A phenylalanine, offering its ring from a β-strand among polar and acidic neighbours, marked the site on invasion associated locus B (IalB), the alphaproteobacterial protein targeted here. All structures and binding effects below were predicted, and none should be taken as an experimental result.

The target sequence was: MTFRILTGLGLGLLAASTAQAEQQYFSYKDWNVQIEAVDTGEDLRITCSMWTGGDGLPTLGLSVSNGDALPPDFFPGVQLTERAVRGHATVLQNDQKVNFVFDDGDSAQATVYADFDEDGFAFAQTNFPLEDNQRVLQAMQRNGQIEIVGTEGTVYTASLSGFTASYRKVAEGCGFPVTGVID

The starting minibinder was: MRRRRRRLDINLLFNFFYYARRRYGEDADFDTILRALYRYARRHGYRDYRLLYRFARRQFDRR

In silico complex, binder last:
């Protein structure tokens, strides 16, 4: 007497809800773009960053996130960022003034915010008043080079070749119009 | 591949600080803005609440 027992495979699907980060990288001449998407379980957070420099030098760039204030209501600030190795200070000092000087003769003044990160590394970042951010982006868009000048001379120079393409990619990735910067 | 550590992006904090000032009013008190900054940092995975406090104090001390 032979029993055939058909055991159905019970597929218990255990849905594990985990936050995941997905990253896309793009290069446009001298500029780089990162678009990062994180599913937080509550929403999809997208952060878009564009920059030039790095590799032992300061980084010039901007970051935005979806769900933040975005153009045309608010324009993101361009920042020069310096990070020091452990146990060392940044060259840029807190409350220092620097001028972004463009090759067409336009300029804008930023103030340095300097502090220490959670791992104890010193950092310094330039910041513009909110009302200047759009004008700085427009100057970045229309010029080929920038010089950042402190009280004792030049602290940084960079190519703006690729800024316009990078800004378009950031605007696409974070869902805002280029109007007001790229016309 | 190893997971990348979340770093505080101070550029996003400046952008959000300006937004919070408009949303809650130019006269919003320190605690209101600080709580908004803490919520924002949590959504972005930032855990350096001491930096957030120093940042907020510096911005308010300049007023």
């Amino acid at each position: 007497m032979t029993f055939r027992i058909l055991t159905g495979l019970g597929l218990g699907l255990l849905a594990a809800s985990t936050a995941q980060a997905e990253q896309q990288y793009f290069s446009y001449k001298d500029w780089n773009v990162q678009i990062e998407a994180v599913d937080t379980g509550e929403d999809l957070r997208i952060t878009c960053s564009m920059w030039t420099g790095g590799d032992g030098l300061p980084t010039l760039g901007l970051s935005v996130s979806n769900g933040d204030a975005l153009p045309p209501d608010f324009f993101p600030g361009v920042q020069l960022t310096e990070r020091a190795v452990r146990g060392h200070a940044t060259v840029l000092q807190n409350d220092q003034k620097v001028n972004f000087v463009f090759d067409d003769g336009d300029s804008a003044q930023a103030t340095v915010y300097a502090d220490f990160d959670e791992d104890g590394f010193a950092f310094a970042q330039t910041n513009f008043p909110l009302e200047d951010n759009q004008r700085v982006l427009q100057a970045m868009q229309r010029n080929g080079q920038i010089e950042i000048v402190g009280t004792e001379g030049t602290v940084y120079t960079a190519s703006l070749s690729g800024f316009t393409a990078s800004y378009r990619k950031v605007a696409e990735g974070c869902g805002f119009p280029v109007t007001g910067v790229i016309d | 591949m190893r997971r990348r550590r979340r770093r505080l992006d101070i550029n996003l904090l400046f952008n959000f600080f300006y937004y919070a000032r408009r949303r809650y009013g130019e006269d919003a008190d320190f605690d209101t803005i600080l709580r908004a900054l803490y919520r924002y940092a949590r959504r972005h995975g930032y855990r350096d609440y001491r930096l957030l406090y120093r940042f907020a104090r510096r911005q308010f001390d300049r007023r």

The binder had an arginine-rich tail followed by three helices. The first helix lay against the target's Phe123, Gln79 and Asn127, the second near its Asp68, and the third beside its acidic stretch from Asp115 to Asp119. Each step mutated the reference, meaning the best binder so far, and only mutations that improved on it were carried forward.

The first step, Arg4 to Pro, Arg5 to Lys and Asn11 to Pro, ranked worse. No reliable binding mode emerged. Arg4 had paired with the target's Glu36, and Asn11 had hydrogen-bonded to its Gln79, partly through the backbone. Proline could replace neither side chain and lacks a backbone NH.

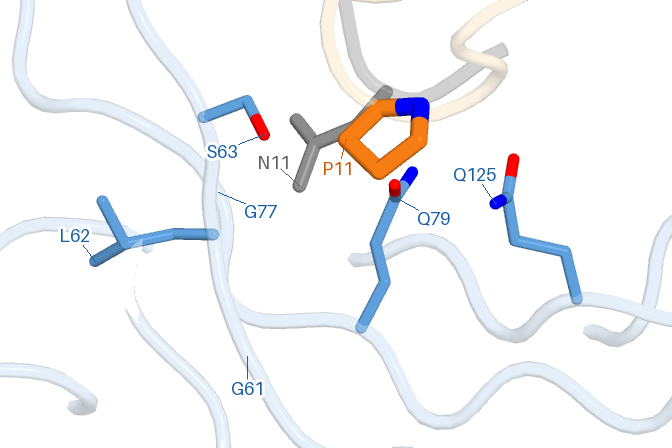
Asn11 to Pro near the target's Gly77 and Gln79, with the old side chain gray, the new one orange and target residues blue. Only one of the repeated predictions is pictured each time, with dashes for its possible hydrogen bonds; only those that persist from model to model count as bonds in the text.

Leu8 to His, Ile10 to Val, Phe14 to Asn and Arg43 to Val together ranked far worse. The complex became uncertain. Ile10 had rested on the target's Phe123, Phe14 on its Tyr113, and Arg43 had paired with its Asp43, so packing and charge pairing were probably eroded at once.

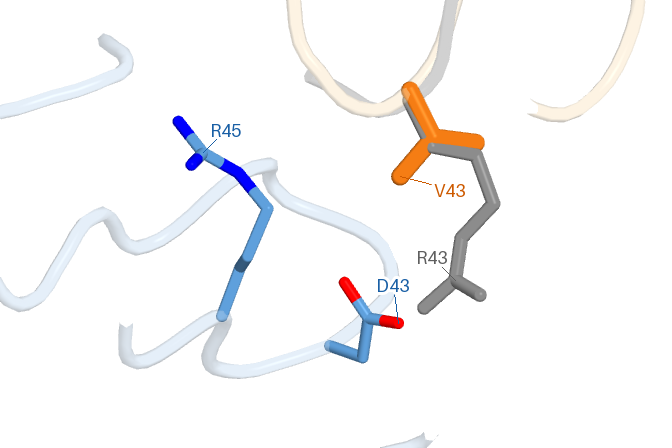
Arg43 to Val, overlaid on the earlier pose, with the target's Asp43 and Arg45.

Arg7 to Met, Asp9 to Asn, His44 to Glu and Phe55 to Trp were predicted to be helpful, and gave a new reference. Arg7 had sat near the target's like-charged Arg83, whereas neutral Met7 nestled against that residue, Thr81 and Phe123. Asn9 switched its hydrogen bond from the target's Ser63 to Gln79. Glu44 traded a bond to the target's Arg45 for one to Ser65, despite nearby Asp68, and Trp55 kept the contact with its Tyr113. The binder shifted, and the backbone at Leu8 and Ile10 bonded to the target's Gln125. Relief of repulsion plausibly contributed, though no mutation was tested alone.

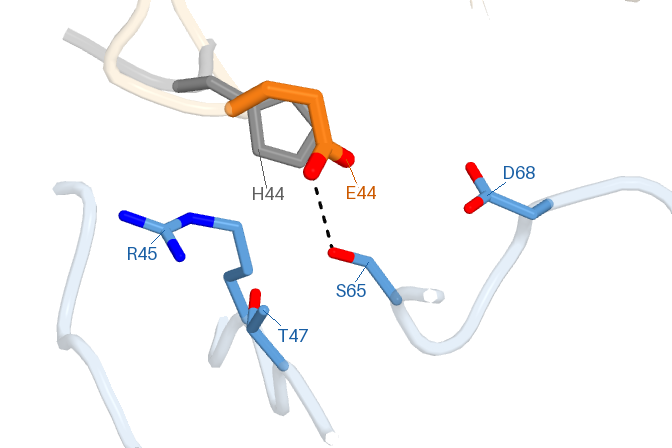
His44 to Glu among the target's Arg45, Ser65 and Asp68.

The next step combined Met1 to Gln, Leu12 to Thr, Tyr19 to Asn and Arg42 to His, and ranked worse. Positions 1 and 42 had no stable partners, and position 12 only grazed IalB either way. Tyr19, however, had leaned on the target's Phe74, and losing that aromatic contact to the small asparagine was the likeliest cost.

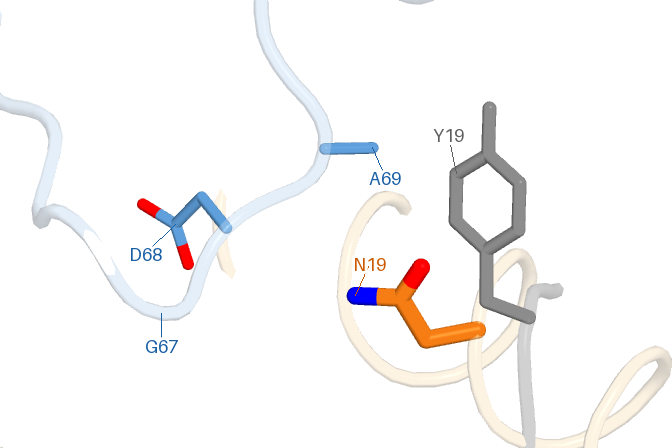
Tyr19 to Asn near the target's Gly67, Asp68 and Ala69, with the old binder overlaid on the new pose.

Phe14 to Trp, Tyr40 to Phe and Glu44 to Asp were predicted to be very harmful. The model could not place the binder convincingly. Phenylalanine lacked the hydroxyl with which Tyr40 had bonded to the target's Asp68. Aspartate may have been too short to reach its Ser65, and tryptophan too bulky beside its Asn127.

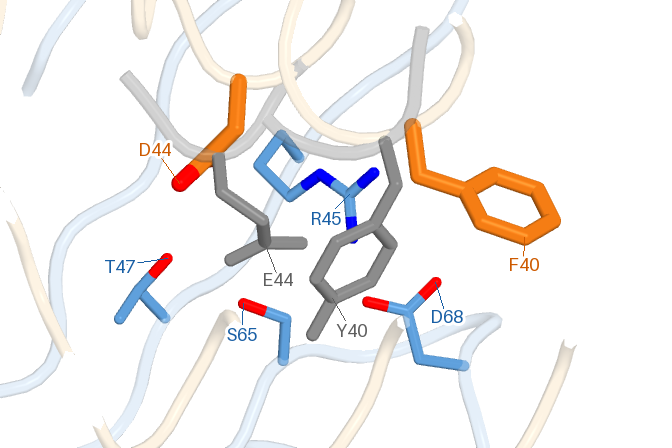
Glu44 to Asp and Tyr40 to Phe with the target's Ser65 and Asp68.

With Arg5 to Lys and Leu12 to Met, the design ranked far better and became the reference. Lys5 preserved the salt bridge to the target's Asp119, while the longer, flexible Met12 settled against its Ser63 and Val64, where leucine had made little contact. Asn11 regained a hydrogen bond to the target's Gln79 as Asn9 lost its own. The improved fit at position 12 seemed the more likely cause.

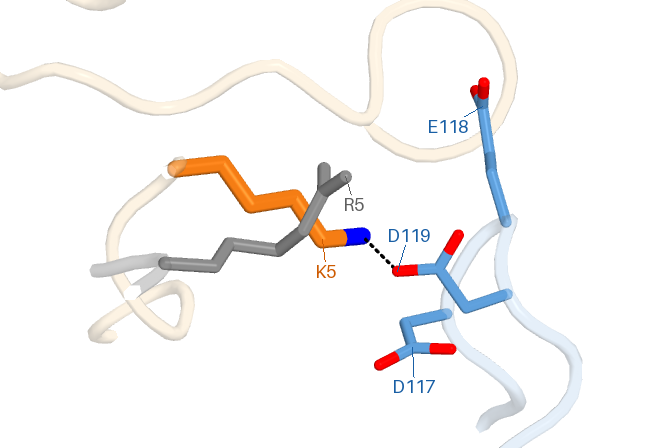
Arg5 to Lys beside the target's Asp117, Glu118 and Asp119.

Lys5 to Ala, Leu8 to Phe and Asn11 to Ser ranked far worse. Phe8 gained contact with the target's Tyr113 and Phe123, but Ala5 gave up the salt bridge. Asn11 had hydrogen-bonded to the target's Gln79, Asn127 and Thr126 backbone; the shorter serine bonded only to Gln79 and the Gly77 backbone. Extra aromatic packing apparently could not offset the polar losses.

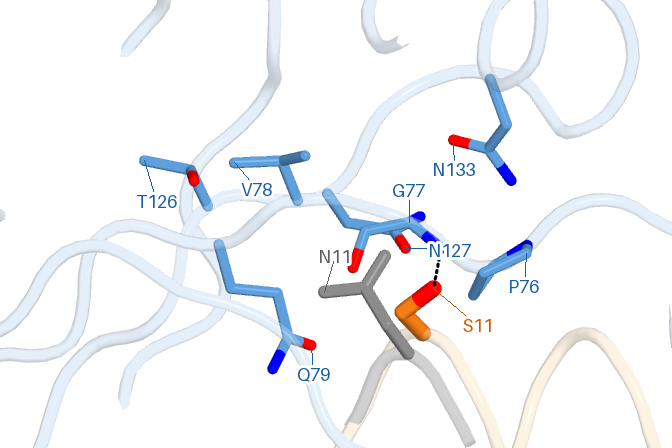
Asn11 to Ser among the target's Gly77, Gln79, Thr126 and Asn127.

A step carrying Asn9 to Phe, Ile10 to Val and Arg58 to Lys also ranked far worse. It yielded no trustworthy complex. Asn9 and Arg58 had been marginal contacts, but Ile10 had fitted against the target's Tyr113 and Gln125. Valine may have underfilled that space, or Phe9 may have crowded its polar surroundings.

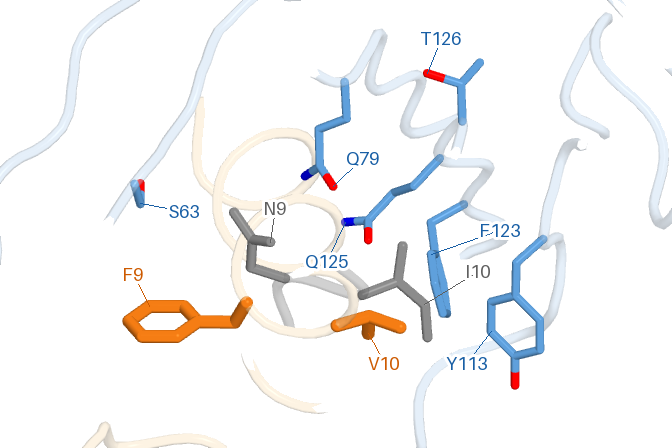
Ile10 to Val and Asn9 to Phe, overlaid on the earlier pose, with the target's Gln79, Tyr113 and Gln125.

Changing Arg6 to Tyr and Phe14 to Tyr was predicted to be strongly harmful. The binding mode was left unresolved, although the step removed a like charge near the target's Arg45 and kept a ring at position 14, beside its Asn127. The earlier contacts did not explain this.

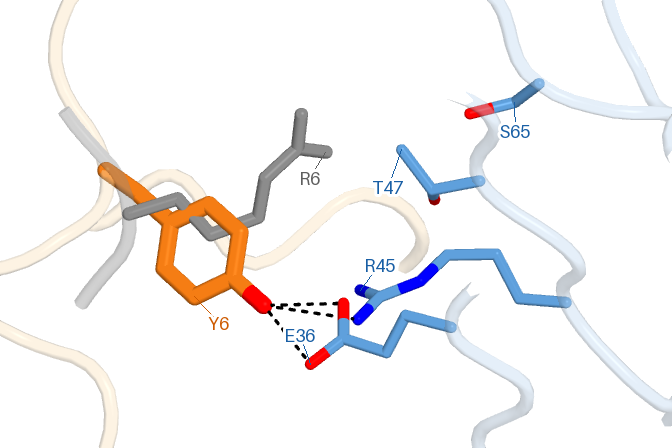
Arg6 to Tyr near the target's Glu36 and Arg45.

Tyr19 to Asp, Arg43 to Lys, Asp48 to Arg and Arg50 to Ala ranked far worse. No dependable pose remained. Arg48 might have suited the acidic loop, but Arg50's salt bridge to the target's Glu118 was removed, as was the ring lying against its Ala69. Lysine probably could not reproduce Arg43's bonding to both Asp43 and Asn66 of IalB.

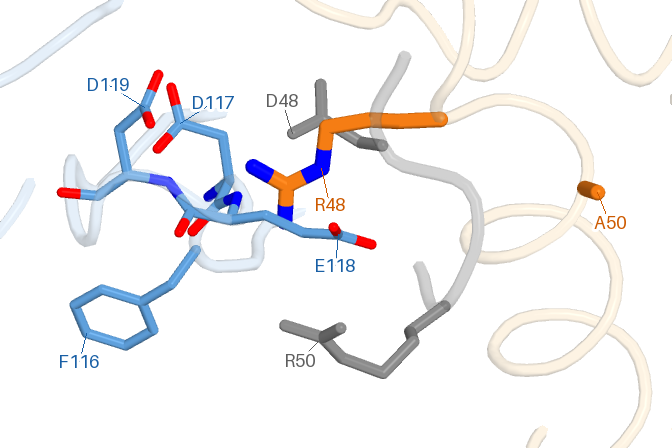
Asp48 to Arg and Arg50 to Ala, overlaid on the earlier pose, with the target's Asp117 and Glu118.

Leu8 to Ile with Tyr40 to Glu likewise ranked far worse. The binder's placement was doubtful. Tyr40 had stacked against and hydrogen-bonded to the target's Asp68, which would be expected to repel a glutamate. Leu8 had bonded through its backbone, which isoleucine could in principle still do.

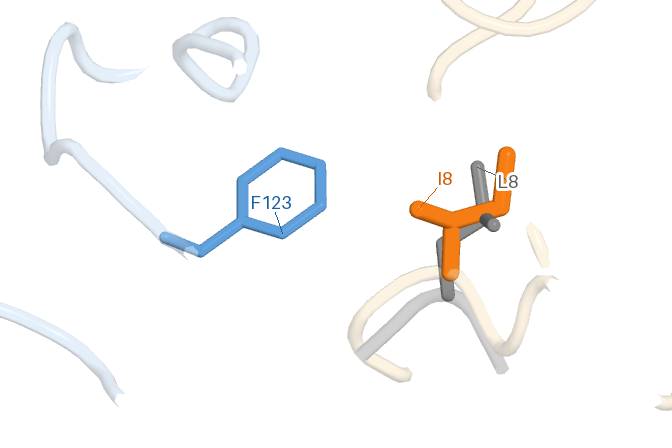
Leu8 to Ile beside the target's Phe123.

The combination of Met1 to Val, Met7 to Tyr, Tyr40 to Arg and Arg50 to Tyr was predicted to be very harmful. It produced no credible docking. Met1 had hardly mattered to the contacts, but a rigid ring may have fitted poorly where Met7 met the target's Thr81, Arg83 and Phe123. Arg50's charge was gone, and even a complementary charge facing the target's Asp68 did not rescue the set.

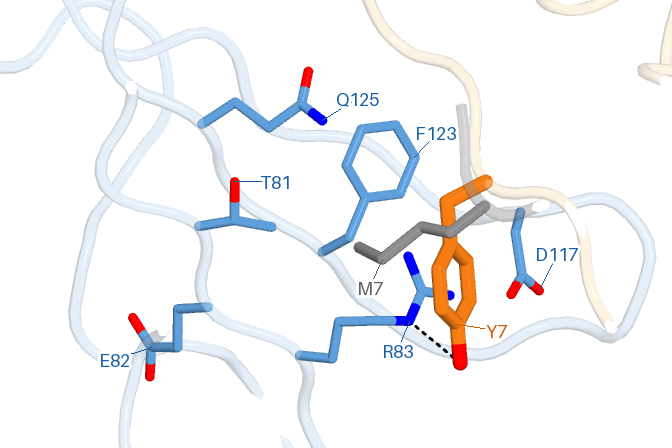
Met7 to Tyr among the target's Thr81, Arg83 and Phe123.

Asn11 to Tyr and Leu51 to Tyr ranked far worse. The interface was no longer well defined. Asn11 had been tucked between the target's Gly77, Gln79 and Asn127, and Leu51 against its Asp115 and Phe123, so either ring may have been too large.

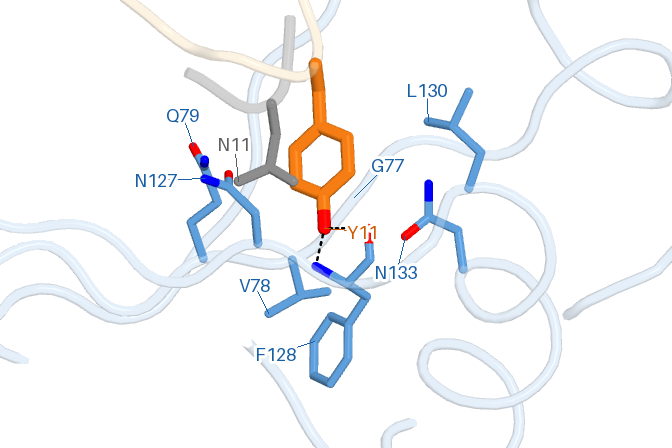
Asn11 to Tyr near the target's Gly77, Gln79 and Asn127.

After Arg2 to Ala, Met7 to Pro, Asn11 to Ala and Arg50 to Ala, the design ranked far worse. Arg2 had no lasting partner, but Pro7 lost most of methionine's packing, Ala11 touched the target's Gln79 without hydrogen bonding, and Ala50 let go of its Glu118. New contacts from the third helix, including Arg62 with the target's Asp95, evidently did not compensate.

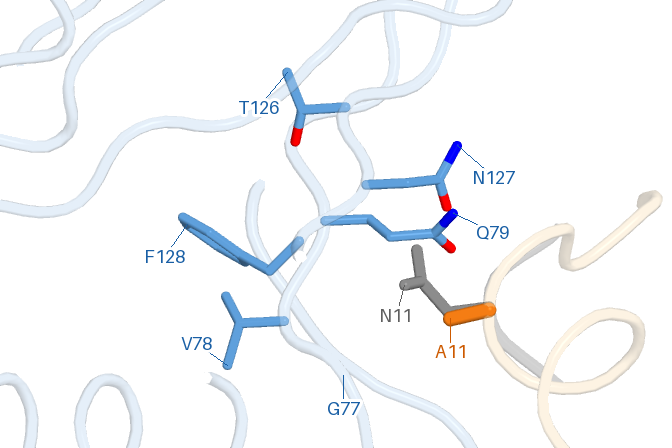
Asn11 to Ala with the target's Gln79, Thr126 and Asn127.

Tyr49 to Ser and Arg50 to Gln were predicted to be strongly harmful. Neutral Gln50 lost the salt bridge to the target's Glu118, and the backbone bonds from binder positions 49 to 51 vanished too. Glu118 seemed to have capped the third helix, accepting hydrogen bonds from its first turn, with Arg50 perhaps holding it there.

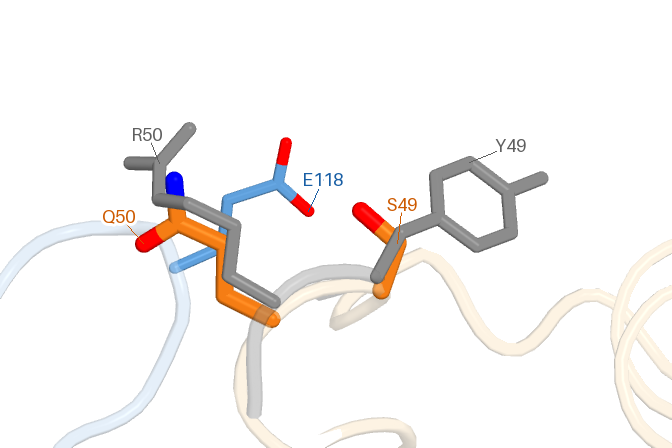
Arg50 to Gln and Tyr49 to Ser beside the target's Glu118.

Arg6 to Thr, Asn9 to Arg and Glu44 to His ranked far worse. Thr6 disengaged, Arg9 merely brushed the target's Glu36, and His44 lay against its Arg45 without bonding to Ser65. The binder moved, breaking the links from Lys5 to the target's Asp119 and from Leu8 to its Gln125, which probably explained much of the drop.

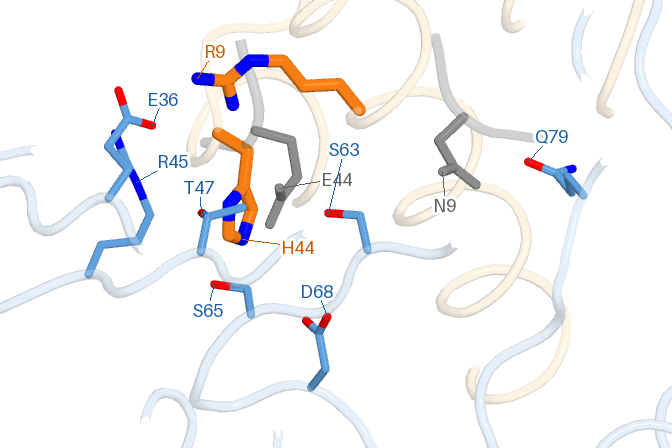
Glu44 to His and Asn9 to Arg with the target's Glu36, Arg45 and Ser65.

Arg3 to Val, Phe14 to Thr and Tyr53 to Arg ranked better, and this design became the reference. Val3 gave a previously unattached part of the tail a hydrophobic contact with the target's Val38 and Thr40. Thr14 hydrogen-bonded to its Asn127, which phenylalanine had only lain against, and Ile10 now reached Asn127 as well. Position 53 stayed off the interface. Either the tail contact or the better-matched polar group could have driven the gain.

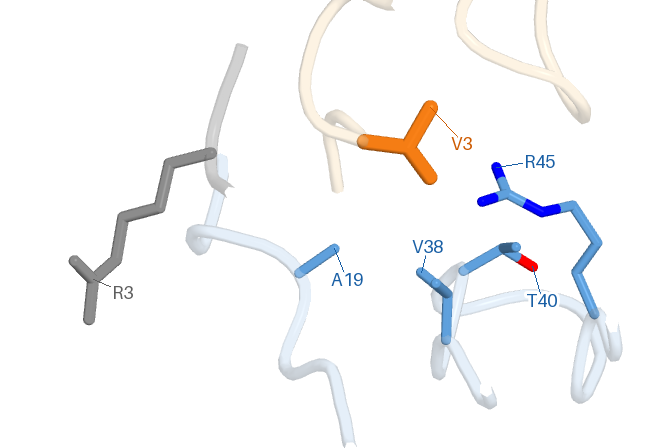
Arg3 to Val near the target's Val38 and Thr40, with the old binder overlaid on the new pose.

Arg23 to Lys and Ala41 to Gly were predicted to be harmless, leaving the ranking about the same. Neither position engaged IalB before or after, and the mutations were not kept.

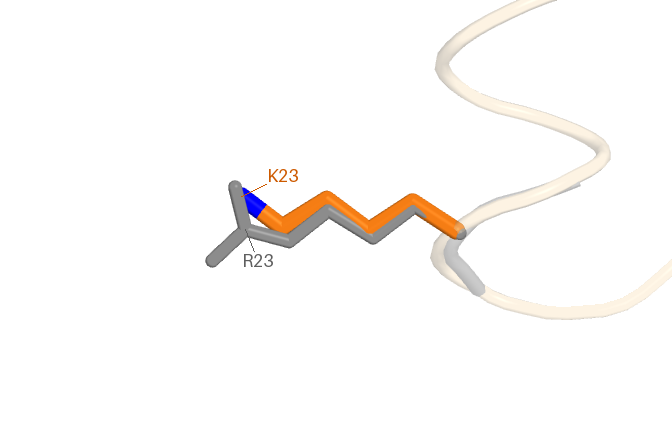
Arg23 to Lys, with no target residue close enough to be drawn.

The best design was therefore the one completed by Val3, Thr14 and Arg53, which ranked far better than the start and had a confidently predicted interface: MRVRKRMLNINMLTNFFYYARRRYGEDADFDTILRALYRYARREGYRDYRLLRRWARRQFDRR

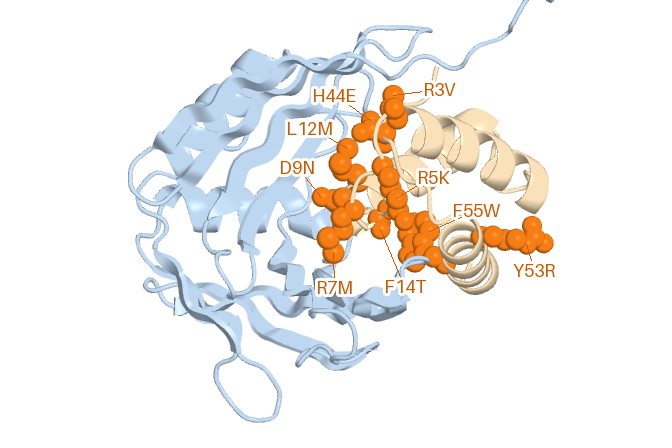
The final complex, with the target pale blue, the binder pale orange and side chains that differ from the start as orange spheres.

Although mutations were always tested in groups, the predictions favored a consistent pattern. Aliphatic side chains suited the target's strands: binder Val3 on Val38, Met7 and Leu51 around Phe123, Ile10 on Tyr113, and Met12 on Ser63 and Val64. The target's Gln79 and Asn127 favored compact hydrogen-bonding partners, Asn11 and Thr14, while its Gln125 held the binder's backbone. Binder Tyr19 covered the target's Ala69 and Phe74, Tyr40 met its Asp68, and Glu44 reached its Ser65. Positive charge was favored at binder positions 5, 43 and 50, opposite the target's Asp119, Asp43 and Glu118. The predictions argued against a positive charge facing the target's Arg83, enlarging position 11 or stripping its amide, shortening Ile10, replacing Tyr40, and neutralizing Arg50.